Researcher: Much of this site on the Alveolata dynein light chain is β-strand, with backbone groups to hydrogen-bond and aromatic and aliphatic side chains to cover. How does a nanobody satisfy both?

The target is: MTERNVTWVVCEMDQDMKNDVEQQVNRAIDQKETEKEISEYIKSFFDKKYSPNWHCVVGKHFASYVTYTSKHYIFFYIGQMAILLYKL

The starting nanobody is: EVQLAESGGGLVEPGGSLRLSCAASGRTSGIIFMGWGRQAPGKQRELVATIFTSGKTNYVDSVKGRFTISRDNAKNTVYLQMNSLKPEDTAVYYCNALTRLGADRFQLSWGQGTQVTVSS

In silico complex, binder last:
Amino acid sequence: MTERNVTWVVCEMDQDMKNDVEQQVNRAIDQKETEKEISEYIKSFFDKKYSPNWHCVVGKHFASYVTYTSKHYIFFYIGQMAILLYKL
Amino acid sequence: EVQLAESGGGLVEPGGSLRLSCAASGRTSGIIFMGWGRQAPGKQRELVATIFTSGKTNYVDSVKGRFTISRDNAKNTVYLQMNSLKPEDTAVYYCNALTRLGADRFQLSWGQGTQVTVSS
Repeated sequence: MTERNVTWVVCEMDQDMKNDVEQQVNRAIDQKETEKEISEYIKSFFDKKYSPNWHCVVGKHFASYVTYTSKHYIFFYIGQMAILLYKL
Repeated sequence: EVQLAESGGGLVEPGGSLRLSCAASGRTSGIIFMGWGRQAPGKQRELVATIFTSGKTNYVDSVKGRFTISRDNAKNTVYLQMNSLKPEDTAVYYCNALTRLGADRFQLSWGQGTQVTVSS
């Protein structure tokens, strides 16, 4: 299965960042086994490429209430997994 | 903040129907989507259906053709019409919402859930 079911709920990022999100999510899922490992993988990439401080939450059931830097927020599903990524 | 209140759960025979409601209250003007998830005993929560303010809907494959999500914008209420119910649909059903509360602020919230039991 080469295509994953992604539902973009909110994307407040420029296109280059969104492209990186999609690529790094797929890489993280291919290489990592846990939601924690996936979140660490994604956050680490964004801290390195786009400078700190990024935060990433991965799970099937969580609440959140966050503030972020303009144009640095994305929330989406890939299959049943919700991913929140944002920069303070 | 936004509060979510579910209702409409109950006991129903296989093949029957139920209609769940979720009323949103509080700062509802920024709601981006509302939806339903469910959690069966011993299983992880799964998404069931979502509806955006645009009217776009998404469903998990296991409920397509049987469940319909709809929205009454005047009441800030979403409904889940569940037809042709199966024992596998037995779960606690939770409403959720993603709300923009300010220029750089979002809230993702869940309701407390309503029990749906499908058994003969």

Modeller: Its CDR3 pairs backbone to backbone with target Ser64, Val66 and Tyr68, while CDR1 and CDR2 cover target Val9 and Val10. Numbering is sequential along each chain, not an antibody scheme. Every structure and binding effect here is computed, not measured.

Researcher: Would you expect Ser54Asn, Asn58Phe, Leu101Ile and Phe106Tyr together to help this binder engage the target?

Modeller: No, they should hinder it greatly, and no reliable pose emerges. Binder Phe106 originally lies against target Val10, Glu12, Tyr68 and Tyr73, and Leu101 against target Tyr65. An added hydroxyl or β-branch might fit badly there, but no mutation can be singled out.

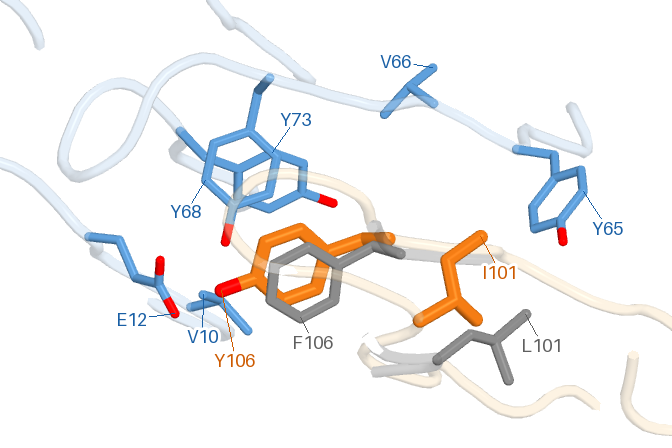
Phe106Tyr and Leu101Ile overlaid on the earlier pose near target Tyr65, Tyr68 and Tyr73, with old side chains gray, new ones orange and target residues blue. The close-ups each come from a single predicted structure, whose polar contacts are dashed; the text goes by what most predictions agree on, which may be fewer bonds.

Researcher: Tell me plainly whether Ile32Leu, Asn58Tyr, Leu98Arg and Leu101Ile help or harm binding.

Modeller: They are predicted to harm it severely, leaving the pose uncertain. Binder Leu98 grazes target Val9, Val10, Tyr73 and Phe75. Burying arginine's charge there could be costly, though the other mutations are also suspects.

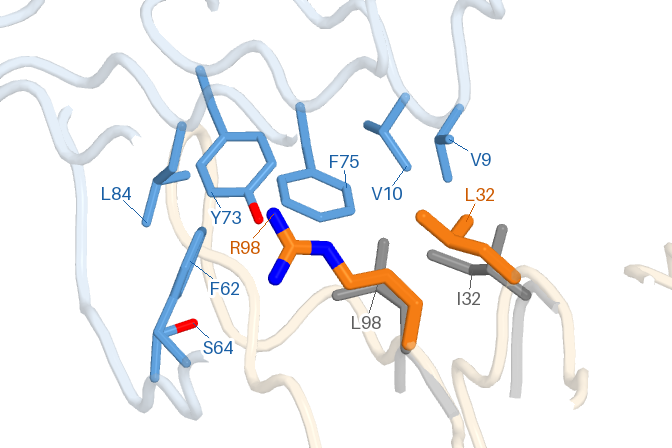
Leu98Arg and Ile32Leu overlaid on the earlier pose near target Val9, Val10 and Phe75.

Researcher: Give a verdict on Ile32Leu, Asn58Tyr, Leu101Ile and Gly102Ser: tighter, looser or the same?

Modeller: Much looser in the model, with no dependable pose. Binder Asn58 only brushes target Thr7, and Gly102 has no lasting contact. These variants all share Leu101Ile and an aromatic at 58, so either could be responsible.

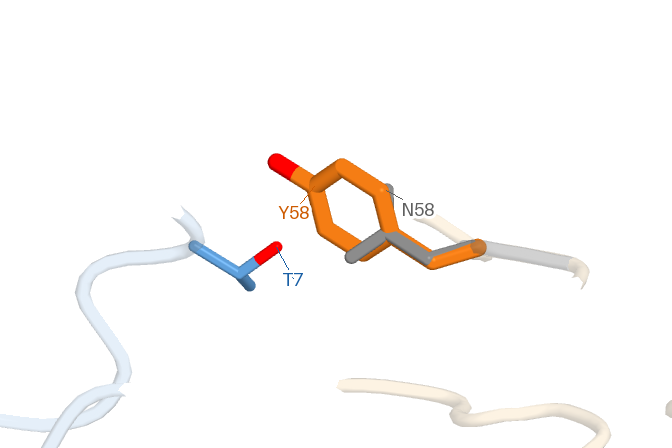
Asn58Tyr overlaid on the earlier pose beside target Thr7.

Researcher: Is the effect of Phe106Leu alone positive, negative or null?

Modeller: Strongly negative for predicted affinity, and the pose becomes unreliable. The starting design apparently depends on that ring spanning target Val10, Glu12, Tyr68 and Tyr73, a surface leucine would cover less fully.

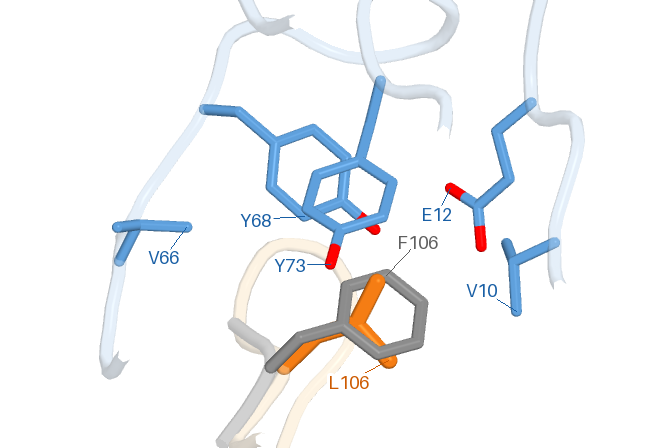
Phe106Leu near target Val10, Glu12, Tyr68 and Tyr73.

Researcher: Does a variant with Phe52Leu, Arg105Leu, Phe106Leu and Leu108Tyr bind more tightly than the starting design?

Modeller: Yes, it is predicted to, and it becomes the current lead. Binder Tyr108 keeps leucine's contacts with target Phe62, Ser64 and Phe75 and adds a hydrogen bond to Tyr77. Binder Leu105 extends from target Tyr65 to Val66 and Thr67, while Leu52 stays on target Val9. Binder Leu106 gives up target Val10 and Glu12 but retains the backbone bond to Val66. Its companions seem to compensate, though their shares are unknown.

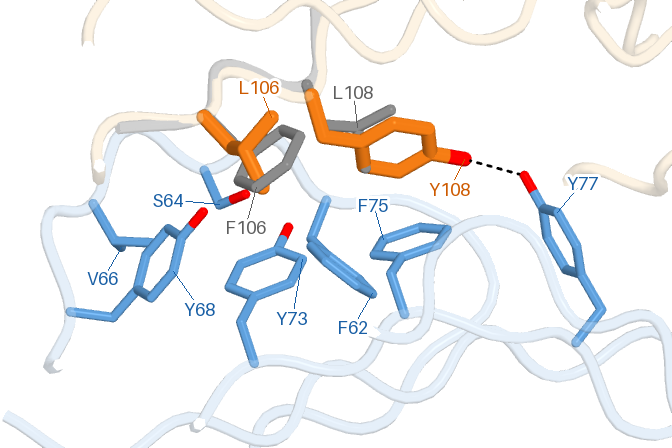
Phe106Leu and Leu108Tyr near target Phe62, Tyr73, Phe75 and Tyr77.

Researcher: Would you expect Leu105Ile to help?

Modeller: No, modelled engagement seems unaffected, so Leu105 stays. Isoleucine still rests on target Tyr65 but loses Val66 and Thr67, suggesting those extra contacts are dispensable.

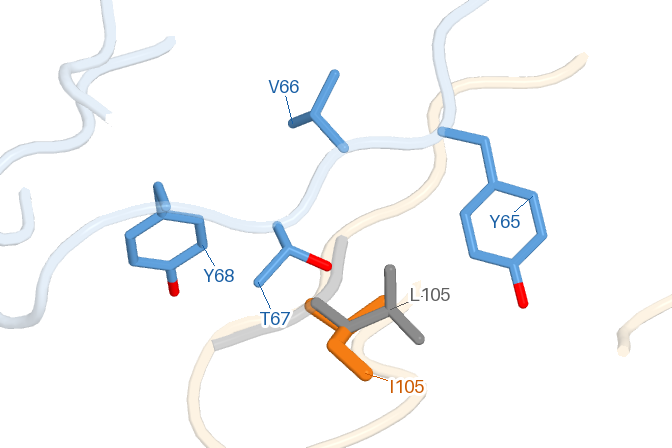
Leu105Ile beside target Tyr65, Val66 and Thr67.

Researcher: Do Phe33Ser and Leu106Ser help or harm?

Modeller: They do great harm to predicted binding, and no convincing pose remains. In the current lead, binder Phe33 covers target Val9 and Tyr77, and Leu106 covers target Tyr68 and Tyr73. Small, polar serines would probably leave both patches exposed.

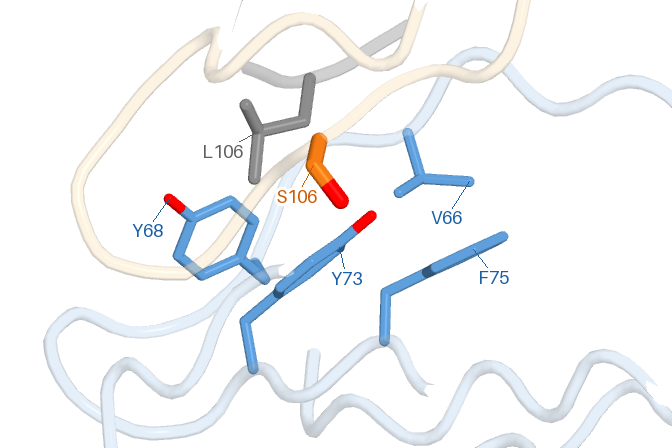
Leu106Ser overlaid on the earlier pose near target Tyr68 and Tyr73.

Researcher: What is the verdict on Thr53Ser, Thr57Lys, Asn58Val and Leu105Pro?

Modeller: Far looser by prediction, without a trustworthy pose. Binder positions 53, 57 and 58 have little or no target contact, whereas 105 lies within the stretch that pairs with the target strand. Proline restricts the backbone and could distort that pairing, although it isn't tested alone.

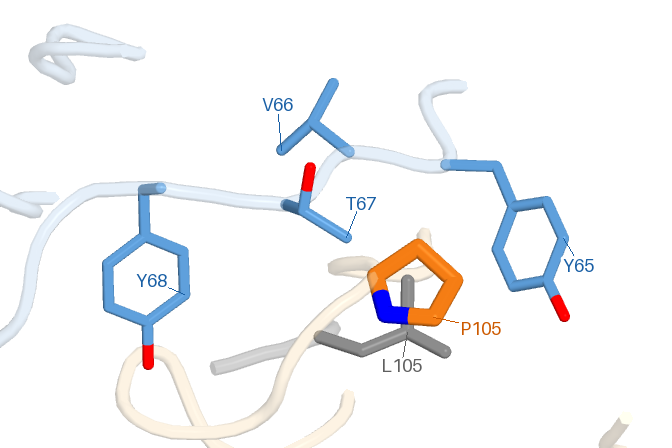
Leu105Pro overlaid on the earlier pose along target Tyr65 to Tyr68.

Researcher: Is the effect of Gln107Glu on affinity positive, negative or null?

Modeller: Positive in the calculation, and this variant is now the current lead. Both side chains lie against target Tyr65. The mutation adds negative charge with little change in shape, but the contacts don't explain the gain.

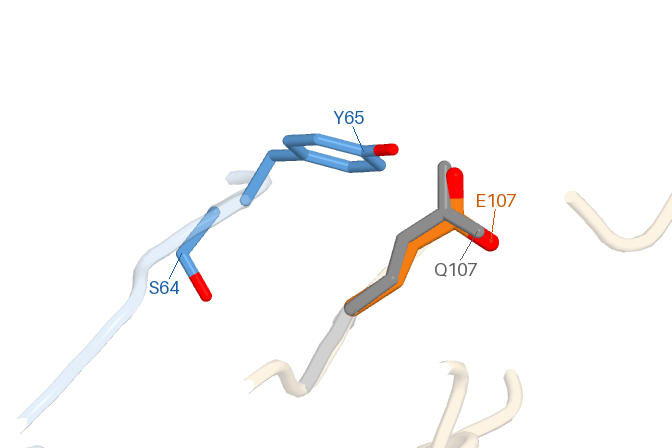
Gln107Glu beside target Ser64 and Tyr65.

Researcher: Does the Ile32Leu, Phe33Met variant bind more tightly than the current lead?

Modeller: Yes, much more tightly in the prediction, so both mutations carry forward. Binder residue 32 still touches target Val10, and 33 still touches target Val9 and Tyr77. Elsewhere, binder Leu98 now settles onto target Val9, and Leu47 onto target Gln80. Flexible methionine may let the surfaces nest more closely, but the pair isn't separated.

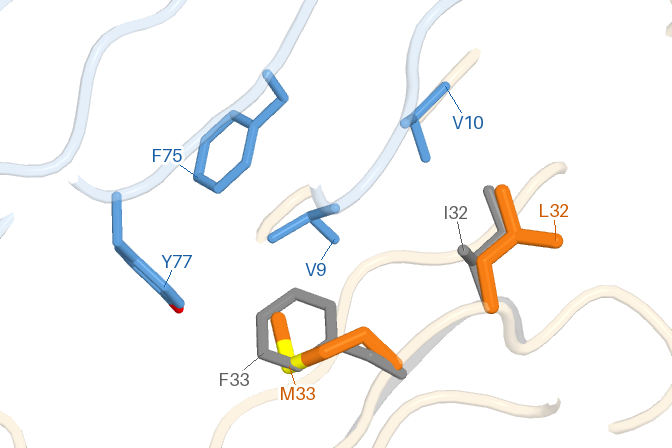
Phe33Met and Ile32Leu near target Val9, Val10 and Tyr77.

Researcher: Would you expect Ser29Phe to help engagement?

Modeller: No, it should hinder it considerably. Neither side chain at this CDR1 position makes steady target contact, yet binder Asn96 loses its hydrogen bond to target Tyr77. The effect may be indirect, perhaps through loop shape.

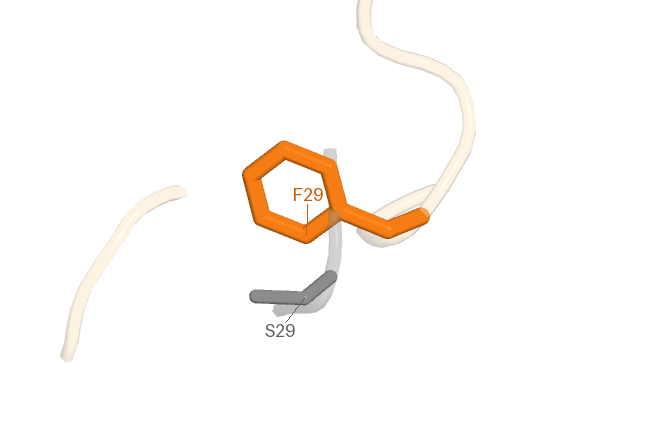
Ser29Phe, with no target residue near enough to draw.

Researcher: Tell me plainly whether Leu98Ile helps or harms.

Modeller: It harms predicted binding badly. Isoleucine keeps target Val10 and Phe75 but loses Val9. Binder Met33 and Asn96 also let go of target Tyr77, and Leu47 stops packing against target Gln80. Moving the branch toward the backbone appears to unsettle the whole cluster.

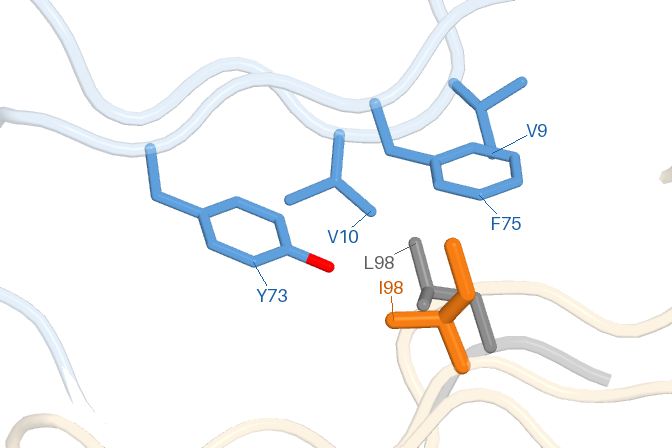
Leu98Ile among target Val9, Val10, Tyr73 and Phe75.

Researcher: And Leu32Val: tighter, looser or the same?

Modeller: About the same, as modelled, and Leu32 stays. Valine still reaches target Val10, so a smaller aliphatic group seems sufficient. Binder Asn58 loses a hydrogen bond to target Thr7 without evident cost.

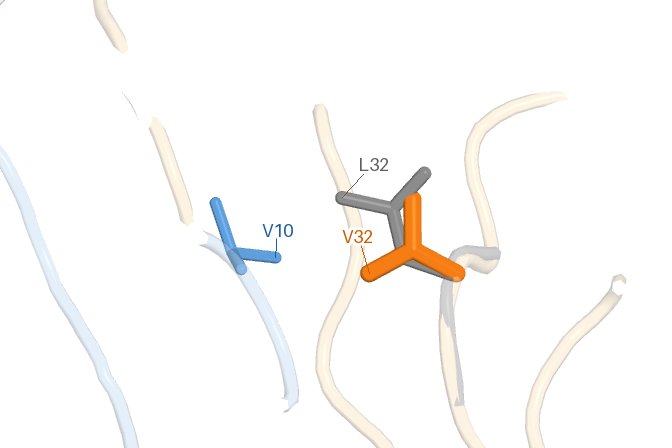
Leu32Val beside target Val10.

Researcher: What sign do you give the effect of Ala103Gln with Leu105Tyr?

Modeller: Negative, with a large predicted loss. Binder residue 103 only skims target Tyr68 either way. Binder Tyr105 keeps target Thr67 but leaves Tyr65 and Val66, and Asp104 gains a backbone bond to target Thr67. The ring may be too bulky to seat on target Tyr65, though the glutamine could contribute.

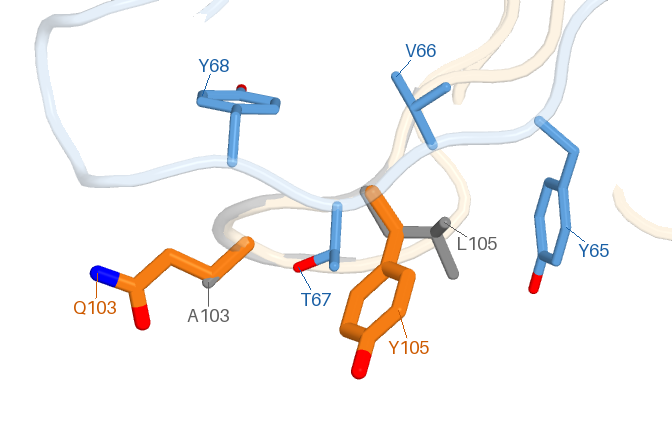
Leu105Tyr and Ala103Gln along target Tyr65 to Tyr68.

Researcher: Does the Leu98Met, Tyr108Ser variant bind more tightly than the current lead?

Modeller: No, computed binding is far weaker and the pose unresolved. Serine could hardly replace binder Tyr108 in covering target Phe62 and Phe75 while reaching Tyr77. Methionine also alters the sensitive binder position 98, so the blame may be shared.

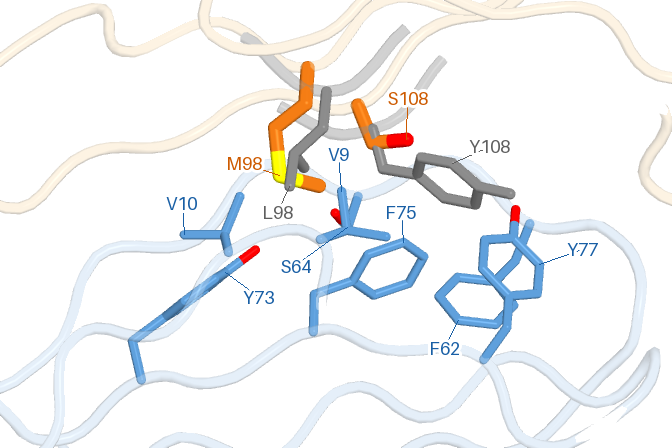
Tyr108Ser and Leu98Met near target Val9, Phe62, Phe75 and Tyr77.

Researcher: Would you expect Leu105Arg to help?

Modeller: No, it should hinder engagement. Restoring arginine gives a hydrogen bond to target Tyr65 and keeps packing on Tyr65 and Thr67, but loses Val66. Isoleucine loses that contact harmlessly, so arginine's charge or length is the likelier problem.

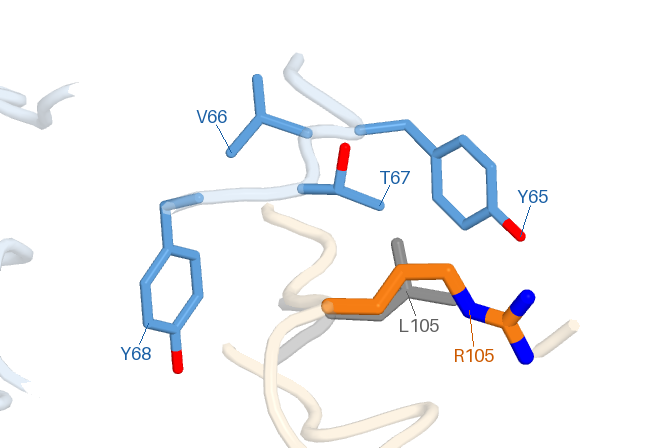
Leu105Arg beside target Tyr65, Val66 and Thr67.

Researcher: Do Met33Leu, Asn58Met, Asn96Tyr and Asp104Phe help or harm?

Modeller: They are expected to harm binding greatly, and the pose is left in doubt. They replace binder Met33 on target Val9 and Tyr77, the asparagines bonding to target Thr7 and Tyr77, and binder Asp104 beside target Tyr68 and Ser70. Lost polar contacts or added bulk could each be the cause.

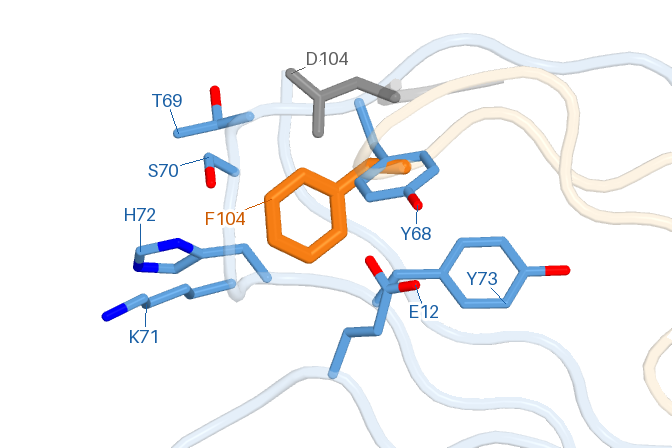
Asp104Phe overlaid on the earlier pose near target Glu12, Tyr68 and Ser70.

Researcher: Give a verdict on Asp104Met alone.

Modeller: Much looser in the prediction, even though it removes a negative charge near target Glu12. Aspartate's backbone bonds to target Tyr68, whereas methionine's bonds to Val66, and its packing moves to target Tyr65, Val66 and Thr67. That suggests CDR3 slips along the strand into a poorer register.

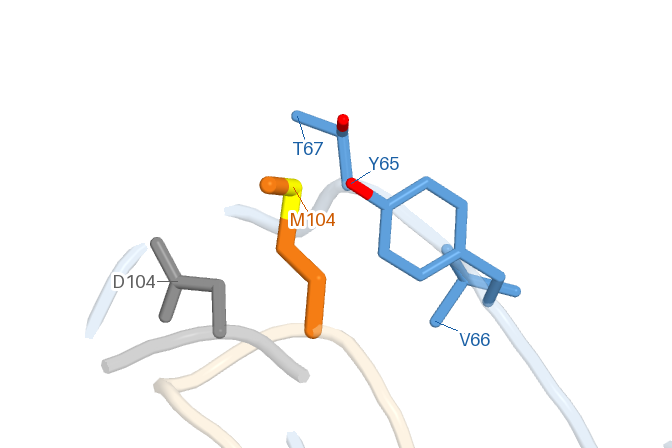
Asp104Met near target Tyr65, Val66 and Thr67, with the old binder overlaid on the new pose.

Researcher: Is the effect of Leu98Thr with Glu107Ser positive, negative or null?

Modeller: Heavily negative for modelled affinity. Binder Ser107 still touches target Tyr65, but Thr98 keeps only target Val10, losing Val9 and Phe75. Binder Met33, Leu47 and Leu52 also lose packing. The resemblance to Leu98Ile points toward position 98, though losing glutamate may matter too.

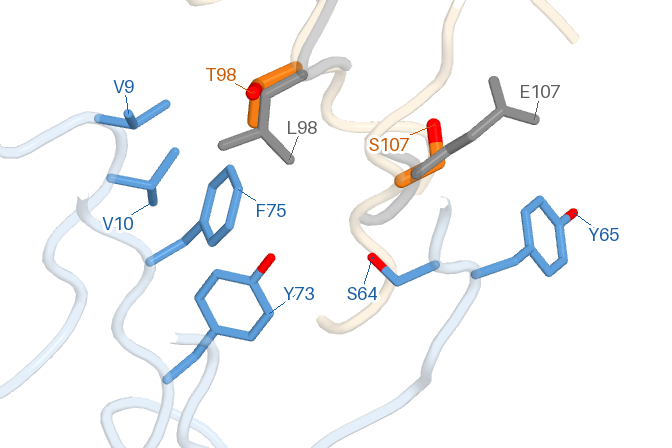
Leu98Thr and Glu107Ser near target Val9, Val10, Tyr65 and Phe75.

Researcher: Which design comes out best overall?

Modeller: The one carrying Ile32Leu, Phe33Met, Phe52Leu, Arg105Leu, Phe106Leu, Gln107Glu and Leu108Tyr. It is predicted to bind far better than the start, with a confidently modelled interface.

Its sequence is: EVQLAESGGGLVEPGGSLRLSCAASGRTSGILMMGWGRQAPGKQRELVATILTSGKTNYVDSVKGRFTISRDNAKNTVYLQMNSLKPEDTAVYYCNALTRLGADLLEYSWGQGTQVTVSS

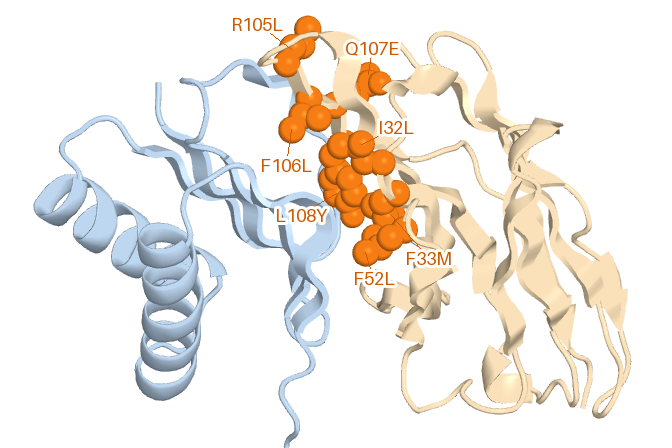
The whole final complex, with the target pale blue, the binder pale orange and side chains that differ from the start as orange spheres.

Researcher: What does this target want from a binder?

Modeller: The predictions favor a CDR3 held in register, with binder residues 104, 106 and 108 pairing with the backbone of target Tyr68, Val66 and Ser64. Along that stretch they prefer aspartate at 104, leucine or isoleucine at 105, glutamate at 107, and tyrosine at 108 to cover target Phe62 and Phe75 and bond to Tyr77. Position 106 seems to need hydrophobic bulk, with leucine succeeding only alongside other mutations.

Over target Val9, Val10, Phe75 and Tyr77, they favor binder Leu98 specifically, with Met33, Leu52 and a leucine or valine at 32. The best design also retains binder Arg100's salt bridge to target Glu12 and framework contacts with target Lys60, His61 and Gln80, though no variant tests them.

They disfavor β-branching at 98, arginine at 105, methionine at 104 and phenylalanine at 29. Less certainly, they also argue against proline in the paired strand and serine in place of the large hydrophobic side chains.